Nanobody recognition of a Cellulomonas STAS domain-containing protein

Target, the STAS domain-containing protein from Cellulomonas (possibly a single domain of it): MDGVAQVWGPEDRVGTVRVLATAEAVEITLTGEVDAELGEELDAAARVVHEYGLPVRMDATDVTFMDSTGVRLIARCYANGPVTVTASPTVRFLLEILAMDDVLAAPQ

Starting nanobody, numbered sequentially rather than by an antibody scheme: QVQLVESGGGLVQPRGSLRLSCAASGFTFSFAYESWYRQAPGKEREMVSTIFSGLGLTNYSDSVKGRFTISRDNAKNTVYLHMNSLKPEDTAVYYCNARISRGNPWGQGTQVTVSS

Predicted starting complex, target first:
């Protein structure tokens, strides 16, 4: 089954979630402000990760803000399998101070 | 426009205790975390403790572990730093900092002096 691309969030929201399941991975793209306004979308992303049971590649390079809601998605993905996060400076700092930097992708 | 106001600093003897408060005022905001920092004269500002209340997690610098406790009262929108077993090297101006959706505000600081 080919991947399913989904973009969530209304046009006037500053944050978005996109999920694409491929043969090798579930790819999640986060942009903007990742907070409780995206709660349903983040829950849906977590369900896709659980359903497919594949490694997760998360692109958070365009994330300008992340609170506990976004961190919970990362934690839920990690509990399900391998996770690699490509982080903006804001997300990188957050993950480092939470001692979750194991998930961070190598610098490019 | 979020304002952070620290209070509770003062002069205290070694091995004494203080409780610092950081009250947040303004519009309701999503907080990623709140932190206490401190800066002693002639030194760089350093992180003391961070609370991630939405995760139920706290973090402490090695220099304060076991002596300081950070906590939050969500109803009062206030973060506390309970400081026990104070040492002269804890003397500093203590600053509150928060990460919110549209900013990273700082308080004005509160002086803590631990005299011998």
């Amino acid at each position: 089954m080919d991947g399913v691309a989904q973009v969530w969030g209304p046009e006037d929201r500053v944050g978005t979630v996109r999920v694409l399941a491929t043969a090798e991975a579930v790819e999640i793209t986060l942009t903007g402000e990742v907070d409780a306004e995206l709660g349903e979308e983040l829950d849906a992303a977590a369900r896709v990760v659980h359903e497919y049971g594949l490694p997760v590649r998360m692109d958070a390079t365009d994330v300008t803000f992340m609170d506990s809601t976004g961190v919970r998605l990362i934690a839920r993905c990690y509990a399900n399998g391998p996770v690699t996060v490509t982080a903006s400076p804001t997300v990188r700092f957050l993950l480092e101070i939470l001692a979750m930097d194991d998930v961070l992708a190598a610098p490019q | 426009q979020v304002q952070l106001v620290e209070s509770g600093g003062g002069l205290v003897q070694p091995r004494g205790s203080l409780r610092l408060s950081c009250a947040a005022s303004g519009f309701t905001f999503s907080f990623a975390y709140e932190s206490w920092y401190r800066q002693a004269p002639g030194k760089e500002r350093e992180m003391v403790s961070t609370i991630f209340s939405g995760l139920g997690l706290t973090n402490y610098s090695d220099s304060v572990k076991g002596r300081f406790t950070i906590s939050r009262d969500n109803a009062k929108n206030t973060v506390y730093l309970h400081m026990n077993s104070l040492k002269p090297e804890d003397t500093a101006v203590y600053y509150c900092n928060a990460r919110i959706s549209r900013g990273n505000p700082w308080g004005q600081g509160t002086q803590v002096t631990v005299s011998s």

All structures and outcomes below were computed, and none was tested by experiment.

Step 1. Owing to S101K, the complex was predicted to strengthen. Ser101, in the binder's CDR3, had rested against target Phe65. Lysine kept that contact and also reached target loop residues Glu33 and Asp35, forming a salt bridge with Asp35. A long, positively charged side chain probably suited this acidic patch. The mutant replaced the starting design as the reference, the best design so far.

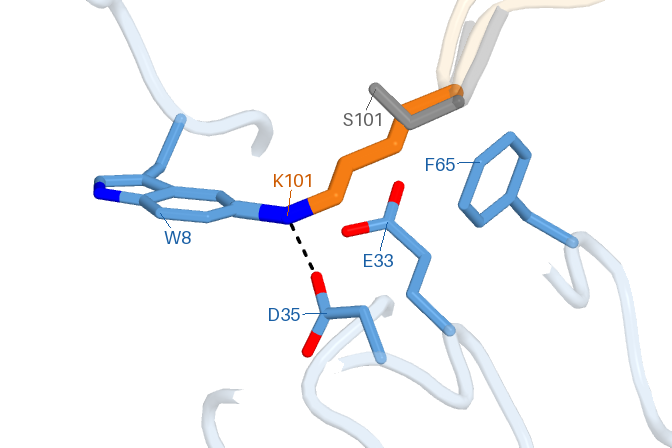
S101K near target Glu33, Asp35 and Phe65, with the old binder laid onto the new pose; in close-ups the old side chain is gray, the new one orange and target residues blue. Here and below, any dashes link polar atoms that lie close in one sampled model; the text goes by what most predictions agree on, which may be fewer bonds.

Step 2. A32S amounted to a loss for predicted binding. Ala32, in the binder's CDR1, had lain against target Phe65 and Asp67, and with serine the binder could not be placed reliably. A hydroxyl costs energy to bury unless it finds a partner, which may have mattered in this particular sequence. The reference was kept.

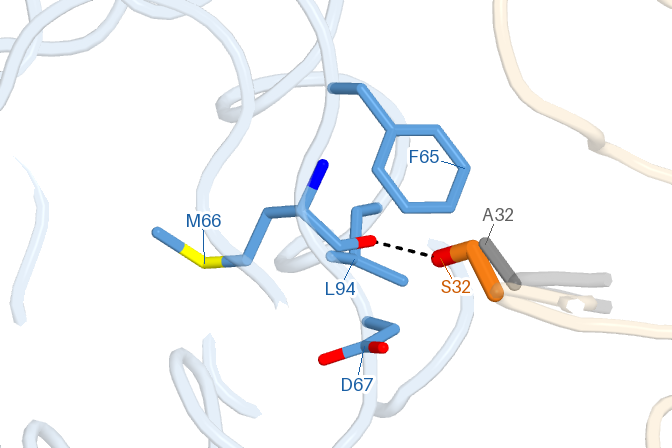
A32S with target Phe65, Met66, Asp67 and Leu94.

Step 3. For R102Y, predicted affinity showed a steep decline from the reference. Arg102, in the binder's CDR3, had no consistent target contact, yet the tyrosine mutant had no dependable binding geometry. The contacts did not explain this, although removing a positive charge near an acidic surface was one possible cause. The mutation was dropped.

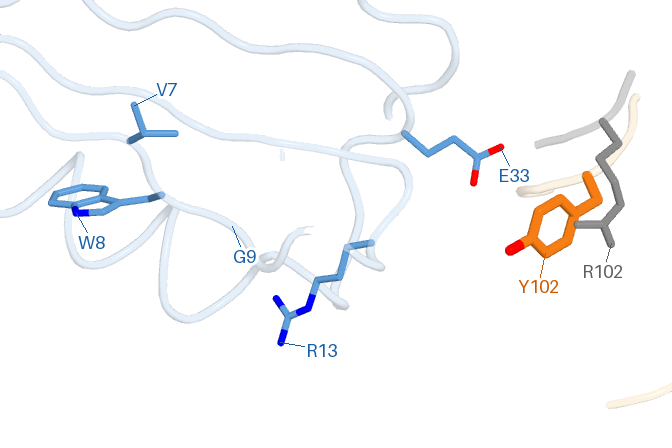
R102Y with target Trp8, Arg13 and Glu33.

Step 4. The binder was changed by F27N + K101W + R102I, and severe impairment of predicted binding followed. Binder Phe27 (CDR1) and Arg102 had made no lasting contacts, whereas Lys101 had touched target Glu33, Asp35 and Phe65. Tryptophan could not reproduce the salt bridge to Asp35, and CDR3 lost two positive charges at once. The mutant's placement was uncertain, no single mutation could be blamed, and the reference stood.

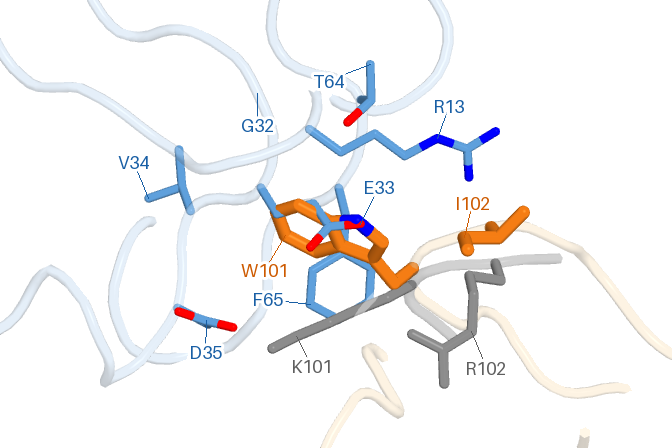
K101W + R102I near target Glu33, Asp35 and Phe65, with the variant laid onto the earlier design's pose.

Step 5. With L57D, the modelled complex weakened greatly. Leu57, in the binder's CDR2, had only grazed target Leu98, and the aspartate mutant found no well-defined position on the target. A carboxylate is a poor neighbour for a hydrophobic helix face, so even this marginal site may have needed a nonpolar side chain. Leucine stayed.

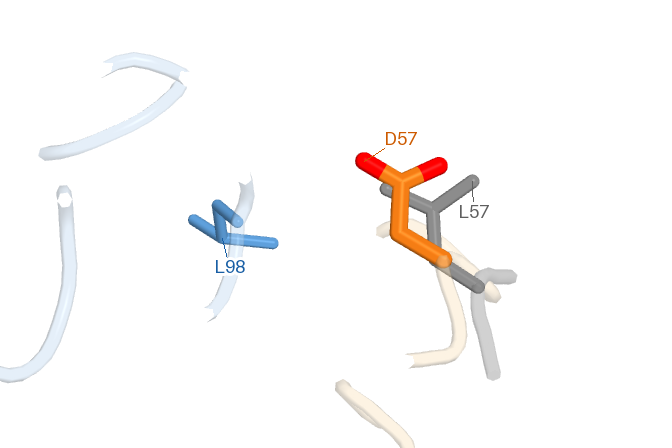
L57D with target Leu98.

Step 6. F27I proved a non-event for predicted binding. Neither phenylalanine nor isoleucine at this CDR1 position of the binder held a steady contact with the target. Exchanging one hydrophobic residue for another outside the main interface apparently mattered little, and the mutation was not carried forward.

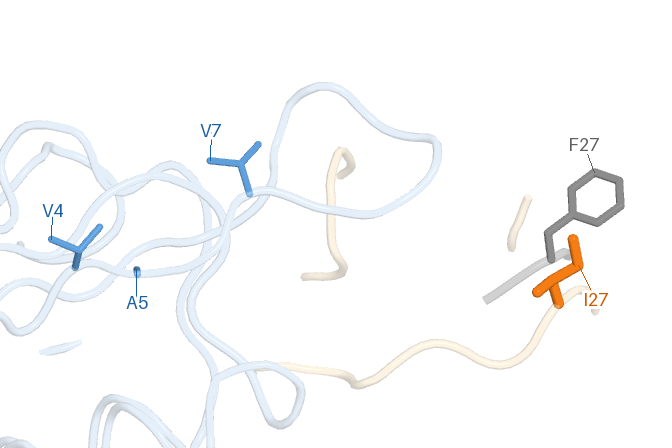
F27I with target Val4, Ala5 and Val7.

Step 7. T50S gave a sharp decline in expected affinity relative to the reference. Thr50, in the binder's CDR2, had just brushed target Ile97, and the serine mutant could not be docked with confidence. So light a contact hardly explained so large a loss. The missing methyl group may also have supported nearby binder side chains, or β-branching may have steadied the backbone. Threonine was retained.

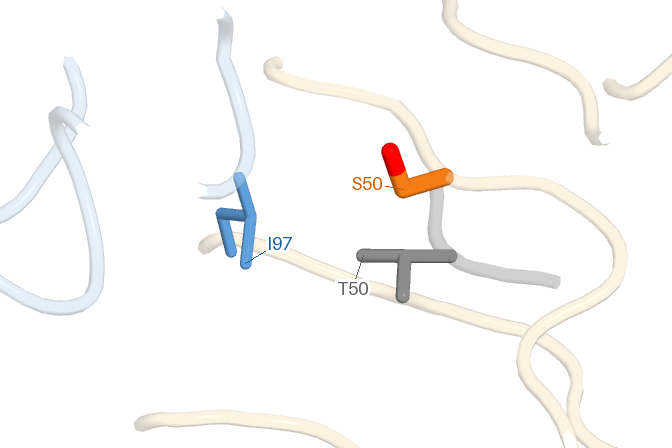
T50S with target Ile97.

Step 8. The binder received F29H, and what followed was enhancement of predicted binding. Position 29, in CDR1, made no persistent target contact as either phenylalanine or histidine, so the contacts left the gain unexplained. An indirect effect on the shape of the loop was conceivable. The mutant, carrying His29 and Lys101, became the reference.

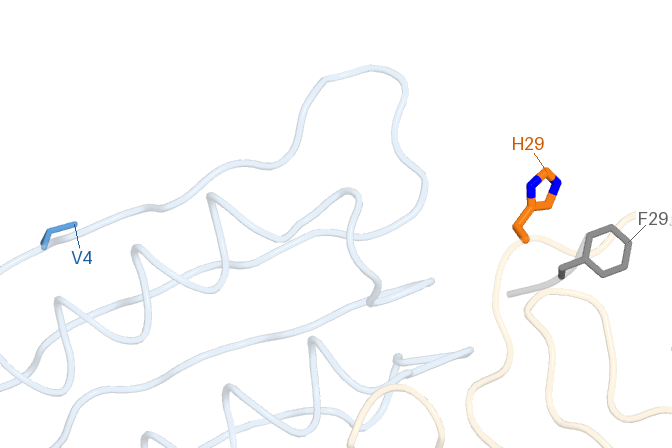
F29H with target Val4.

Step 9. Owing to A32S + I100A + K101S, the computed complex grew stronger. Binder Ala32 had lain against target Phe65 and Asp67; Ser32 stayed on Phe65 and hydrogen-bonded to the backbone of target Met66. Position 100, in CDR3, skimmed Phe65 both before and after. Restoring Ser101 kept its Phe65 contact but gave up target Glu33 and the salt bridge to Asp35. Elsewhere, binder Ser30 gained packing against target Asp67, and binder Leu55 against target Arg72. Binder Tyr33 lost touch with target Leu94, and binder Arg99 lost a hydrogen bond to target Thr90. No mutation could be credited alone. Since A32S had been unfavorable in step 2, its effect probably depended on its neighbours, which here may have let the hydroxyl reach a partner. All three mutations entered the new reference.

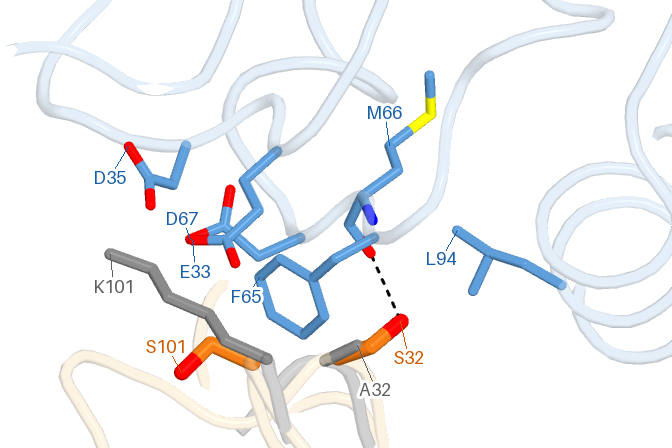
A32S + K101S with target Glu33, Asp35, Phe65, Met66 and Asp67.

Step 10. G54W registered as a heavy loss for predicted binding. Gly54, in the binder's CDR2, had formed a backbone hydrogen bond to target Arg72, and no trustworthy complex emerged with tryptophan. Glycine permits close approach and backbone angles that other residues adopt with difficulty, and the loop may have relied on either property. The reference was unchanged.

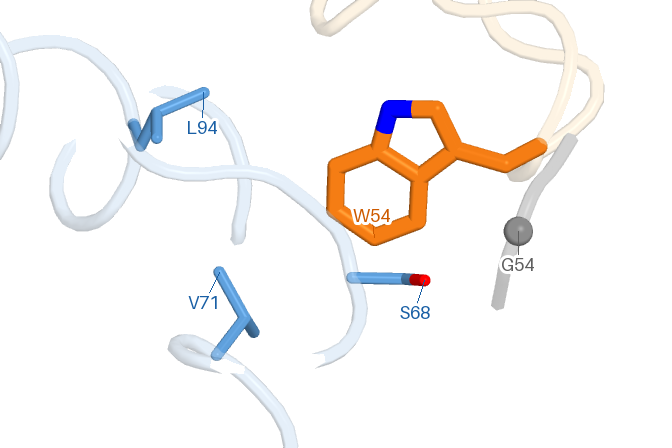
G54W with target Ser68, Val71 and Leu94.

Step 11. For L55I + A100P + S101D, predicted affinity fell far below the reference. Binder Leu55 (CDR2) had nestled against target Ser68, Val71, Arg72 and Leu98, while Ala100 and Ser101 lay by target Phe65, the former only loosely. The mutant's binding mode was unresolved. Isoleucine moved the branch point, proline constrained the backbone, and aspartate put negative charge near an acidic loop. Any of these could have contributed, and none was kept.

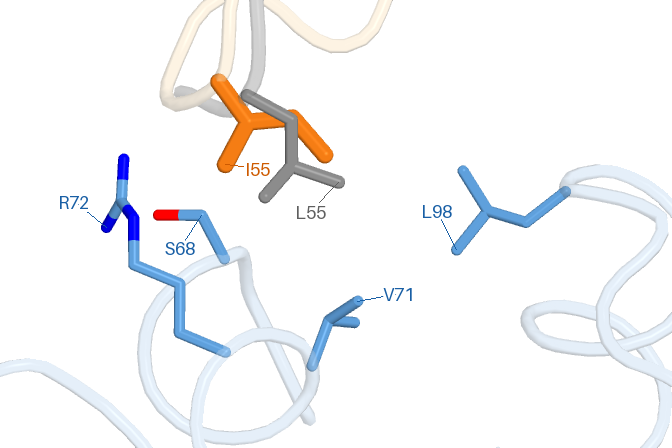
L55I near target Ser68, Val71, Arg72 and Leu98, with the variant laid onto the earlier design's pose.

Step 12. The binder was altered by A100L, and the prediction was strong impairment of binding. Ala100 had made only glancing contact with target Phe65, and leucine left the binder without a reliable placement. Size alone was an inadequate explanation, because earlier references had carried the equally large isoleucine. Side-chain shape or the changed neighbouring residues may have mattered. Alanine remained.

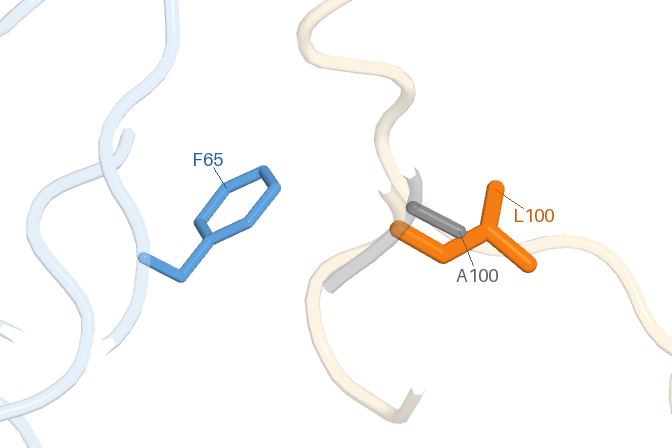
A100L with target Phe65.

Step 13. With S32K + L57D + R99S, the complex was predicted to weaken drastically. Binder Ser32 and Arg99 (CDR3) had both leaned on target Phe65, hydrogen-bonding to the target backbone at Met66 and Thr64, respectively; binder Leu57 had grazed target Leu98. No convincing arrangement was found for the mutant. Lysine may have crowded position 32, and serine lacked arginine's reach. However, L57D alone had been very damaging in step 5, so the other two could not be judged. The set was discarded.

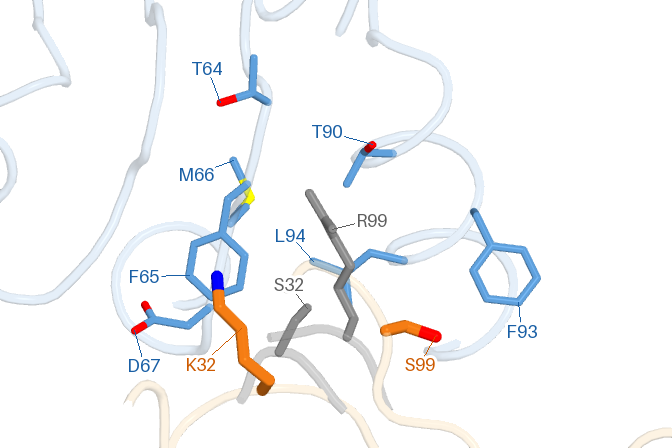
S32K + R99S near target Thr64, Phe65 and Met66, with the variant laid onto the earlier design's pose.

Step 14. S30K + G54L + N104D came out as a major loss for modelled binding. Binder Ser30 (CDR1) had touched and hydrogen-bonded to target Asp67, binder Gly54 had bonded to target Arg72, and binder Asn104 (CDR3) had no regular partner. The mutant could not be positioned with any certainty. Although lysine complemented Asp67 in charge, it may have been too long, and replacing Gly54 was also suspect after step 10. The effects were inseparable, and the reference held.

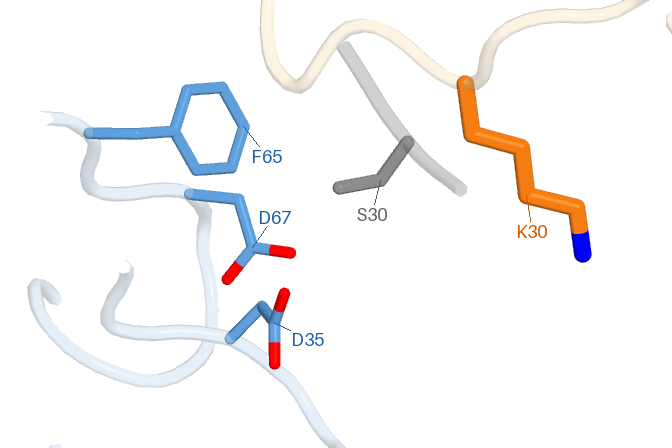
S30K near target Asp35, Phe65 and Asp67, with the variant laid onto the earlier design's pose.

Step 15. R102I brought a steep drop from the reference in computed affinity. In this reference, unlike that of step 3, binder Arg102 formed a salt bridge with target Glu33. Isoleucine could not do so, and no credible complex was obtained. Tyrosine had also fared badly before the bridge appeared, which suggested a broader need for arginine, perhaps for its charge. Arg102 was kept.

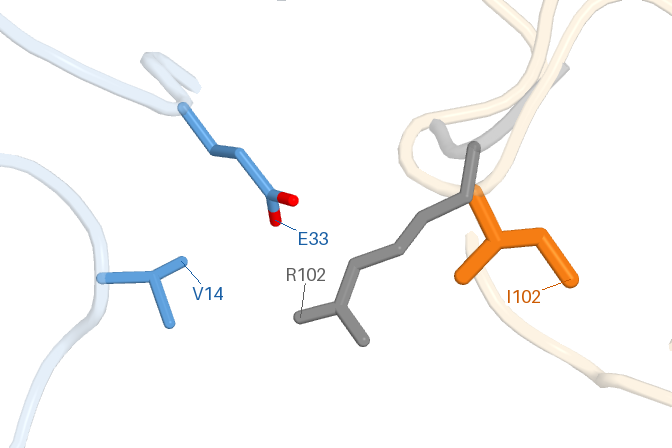
R102I with target Val14 and Glu33.

Step 16. The binder was modified by L55Y, and marked impairment of predicted binding resulted. Leu55 had fitted against target Ser68, Val71, Arg72 and Leu98. Tyrosine still touched Ser68 and Val71 and hydrogen-bonded to the backbone of Ser68 and Arg72, but no longer packed against Arg72 or Leu98. Binder Tyr33 regained target Leu94, while binder Ser30 lost its packing on target Asp67 and binder Gly54 its bond to Arg72. The new hydrogen bonds apparently did not repay the disturbed fit, and leucine stayed.

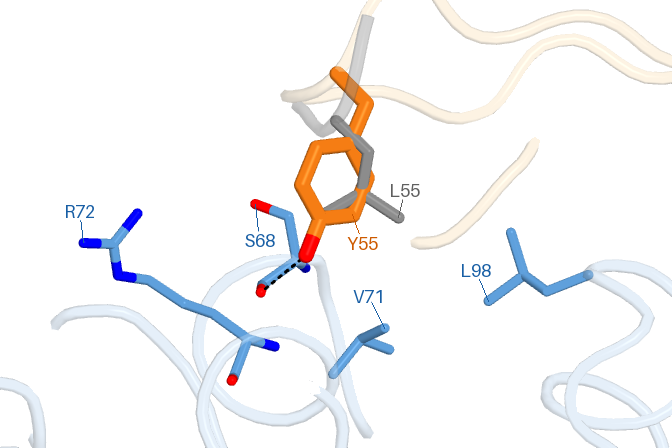
L55Y with target Ser68, Val71, Arg72 and Leu98.

Step 17. Owing to S30G + G54S + L57Y, the predicted complex became far weaker, and its geometry was uncertain. Glycine removed the binder's Ser30 hydroxyl, the natural partner for target Asp67. Serine added a side chain where binder Gly54 had bonded to target Arg72, and tyrosine enlarged binder position 57 beside target Leu98. The cause could not be isolated, though every variant lacking Gly54 had fared badly. The mutations were not adopted.

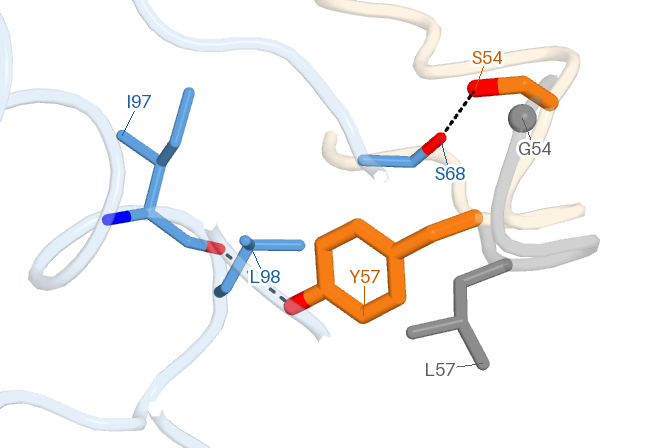
G54S + L57Y with target Ser68, Ile97 and Leu98.

The best design overall was the reference from step 9, which differed from the start by F29H + A32S + I100A. It was predicted to bind far better than the starting nanobody, through a confidently modelled interface.

Final nanobody: QVQLVESGGGLVQPRGSLRLSCAASGFTHSFSYESWYRQAPGKEREMVSTIFSGLGLTNYSDSVKGRFTISRDNAKNTVYLHMNSLKPEDTAVYYCNARASRGNPWGQGTQVTVSS

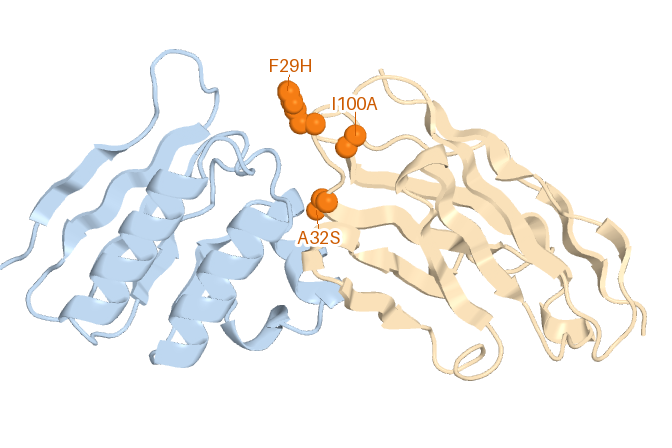
The whole final complex, with the target pale blue, the binder pale orange and side chains that differ from the start as orange spheres.

The predictions favored a binder that covered two regions of the target. On the helices, aromatic binder residues supplied hydrophobic packing: Tyr33 against target Phe93 and Ile97, and Phe52 against target Leu94, Ile97 and Leu98. Binder Leu55 fitted among target Ser68, Val71, Arg72 and Leu98. Hydrogen bonds ran from binder Asn59 to the backbone of target Ile97, and from the backbone of binder Gly54 to target Arg72. Tyr33, Phe52 and Asn59 were never mutated, so their importance rested on contacts alone.

On the target's loops, the favored pattern was small polar side chains and arginines around Phe65. Binder Ser30 bonded to target Asp67, while binder Ser32 and Arg99 bonded to the target backbone at Met66 and Thr64. Binder Ser101 rested on Phe65, and binder Arg102 paired with target Glu33. Lysine at binder position 101 helped in the starting sequence but was not essential, and Ser32 succeeded only alongside other mutations. Binder His29 was favored without a steady contact.

The predictions argued against replacing binder Gly54 or Arg102, and against tyrosine at binder position 55, aspartate at 57, serine at 50 or, in the final sequence, leucine at 100. Lightly touching positions were not safe to change freely, and added hydrogen bonds were not favored when they came at the expense of a close fit.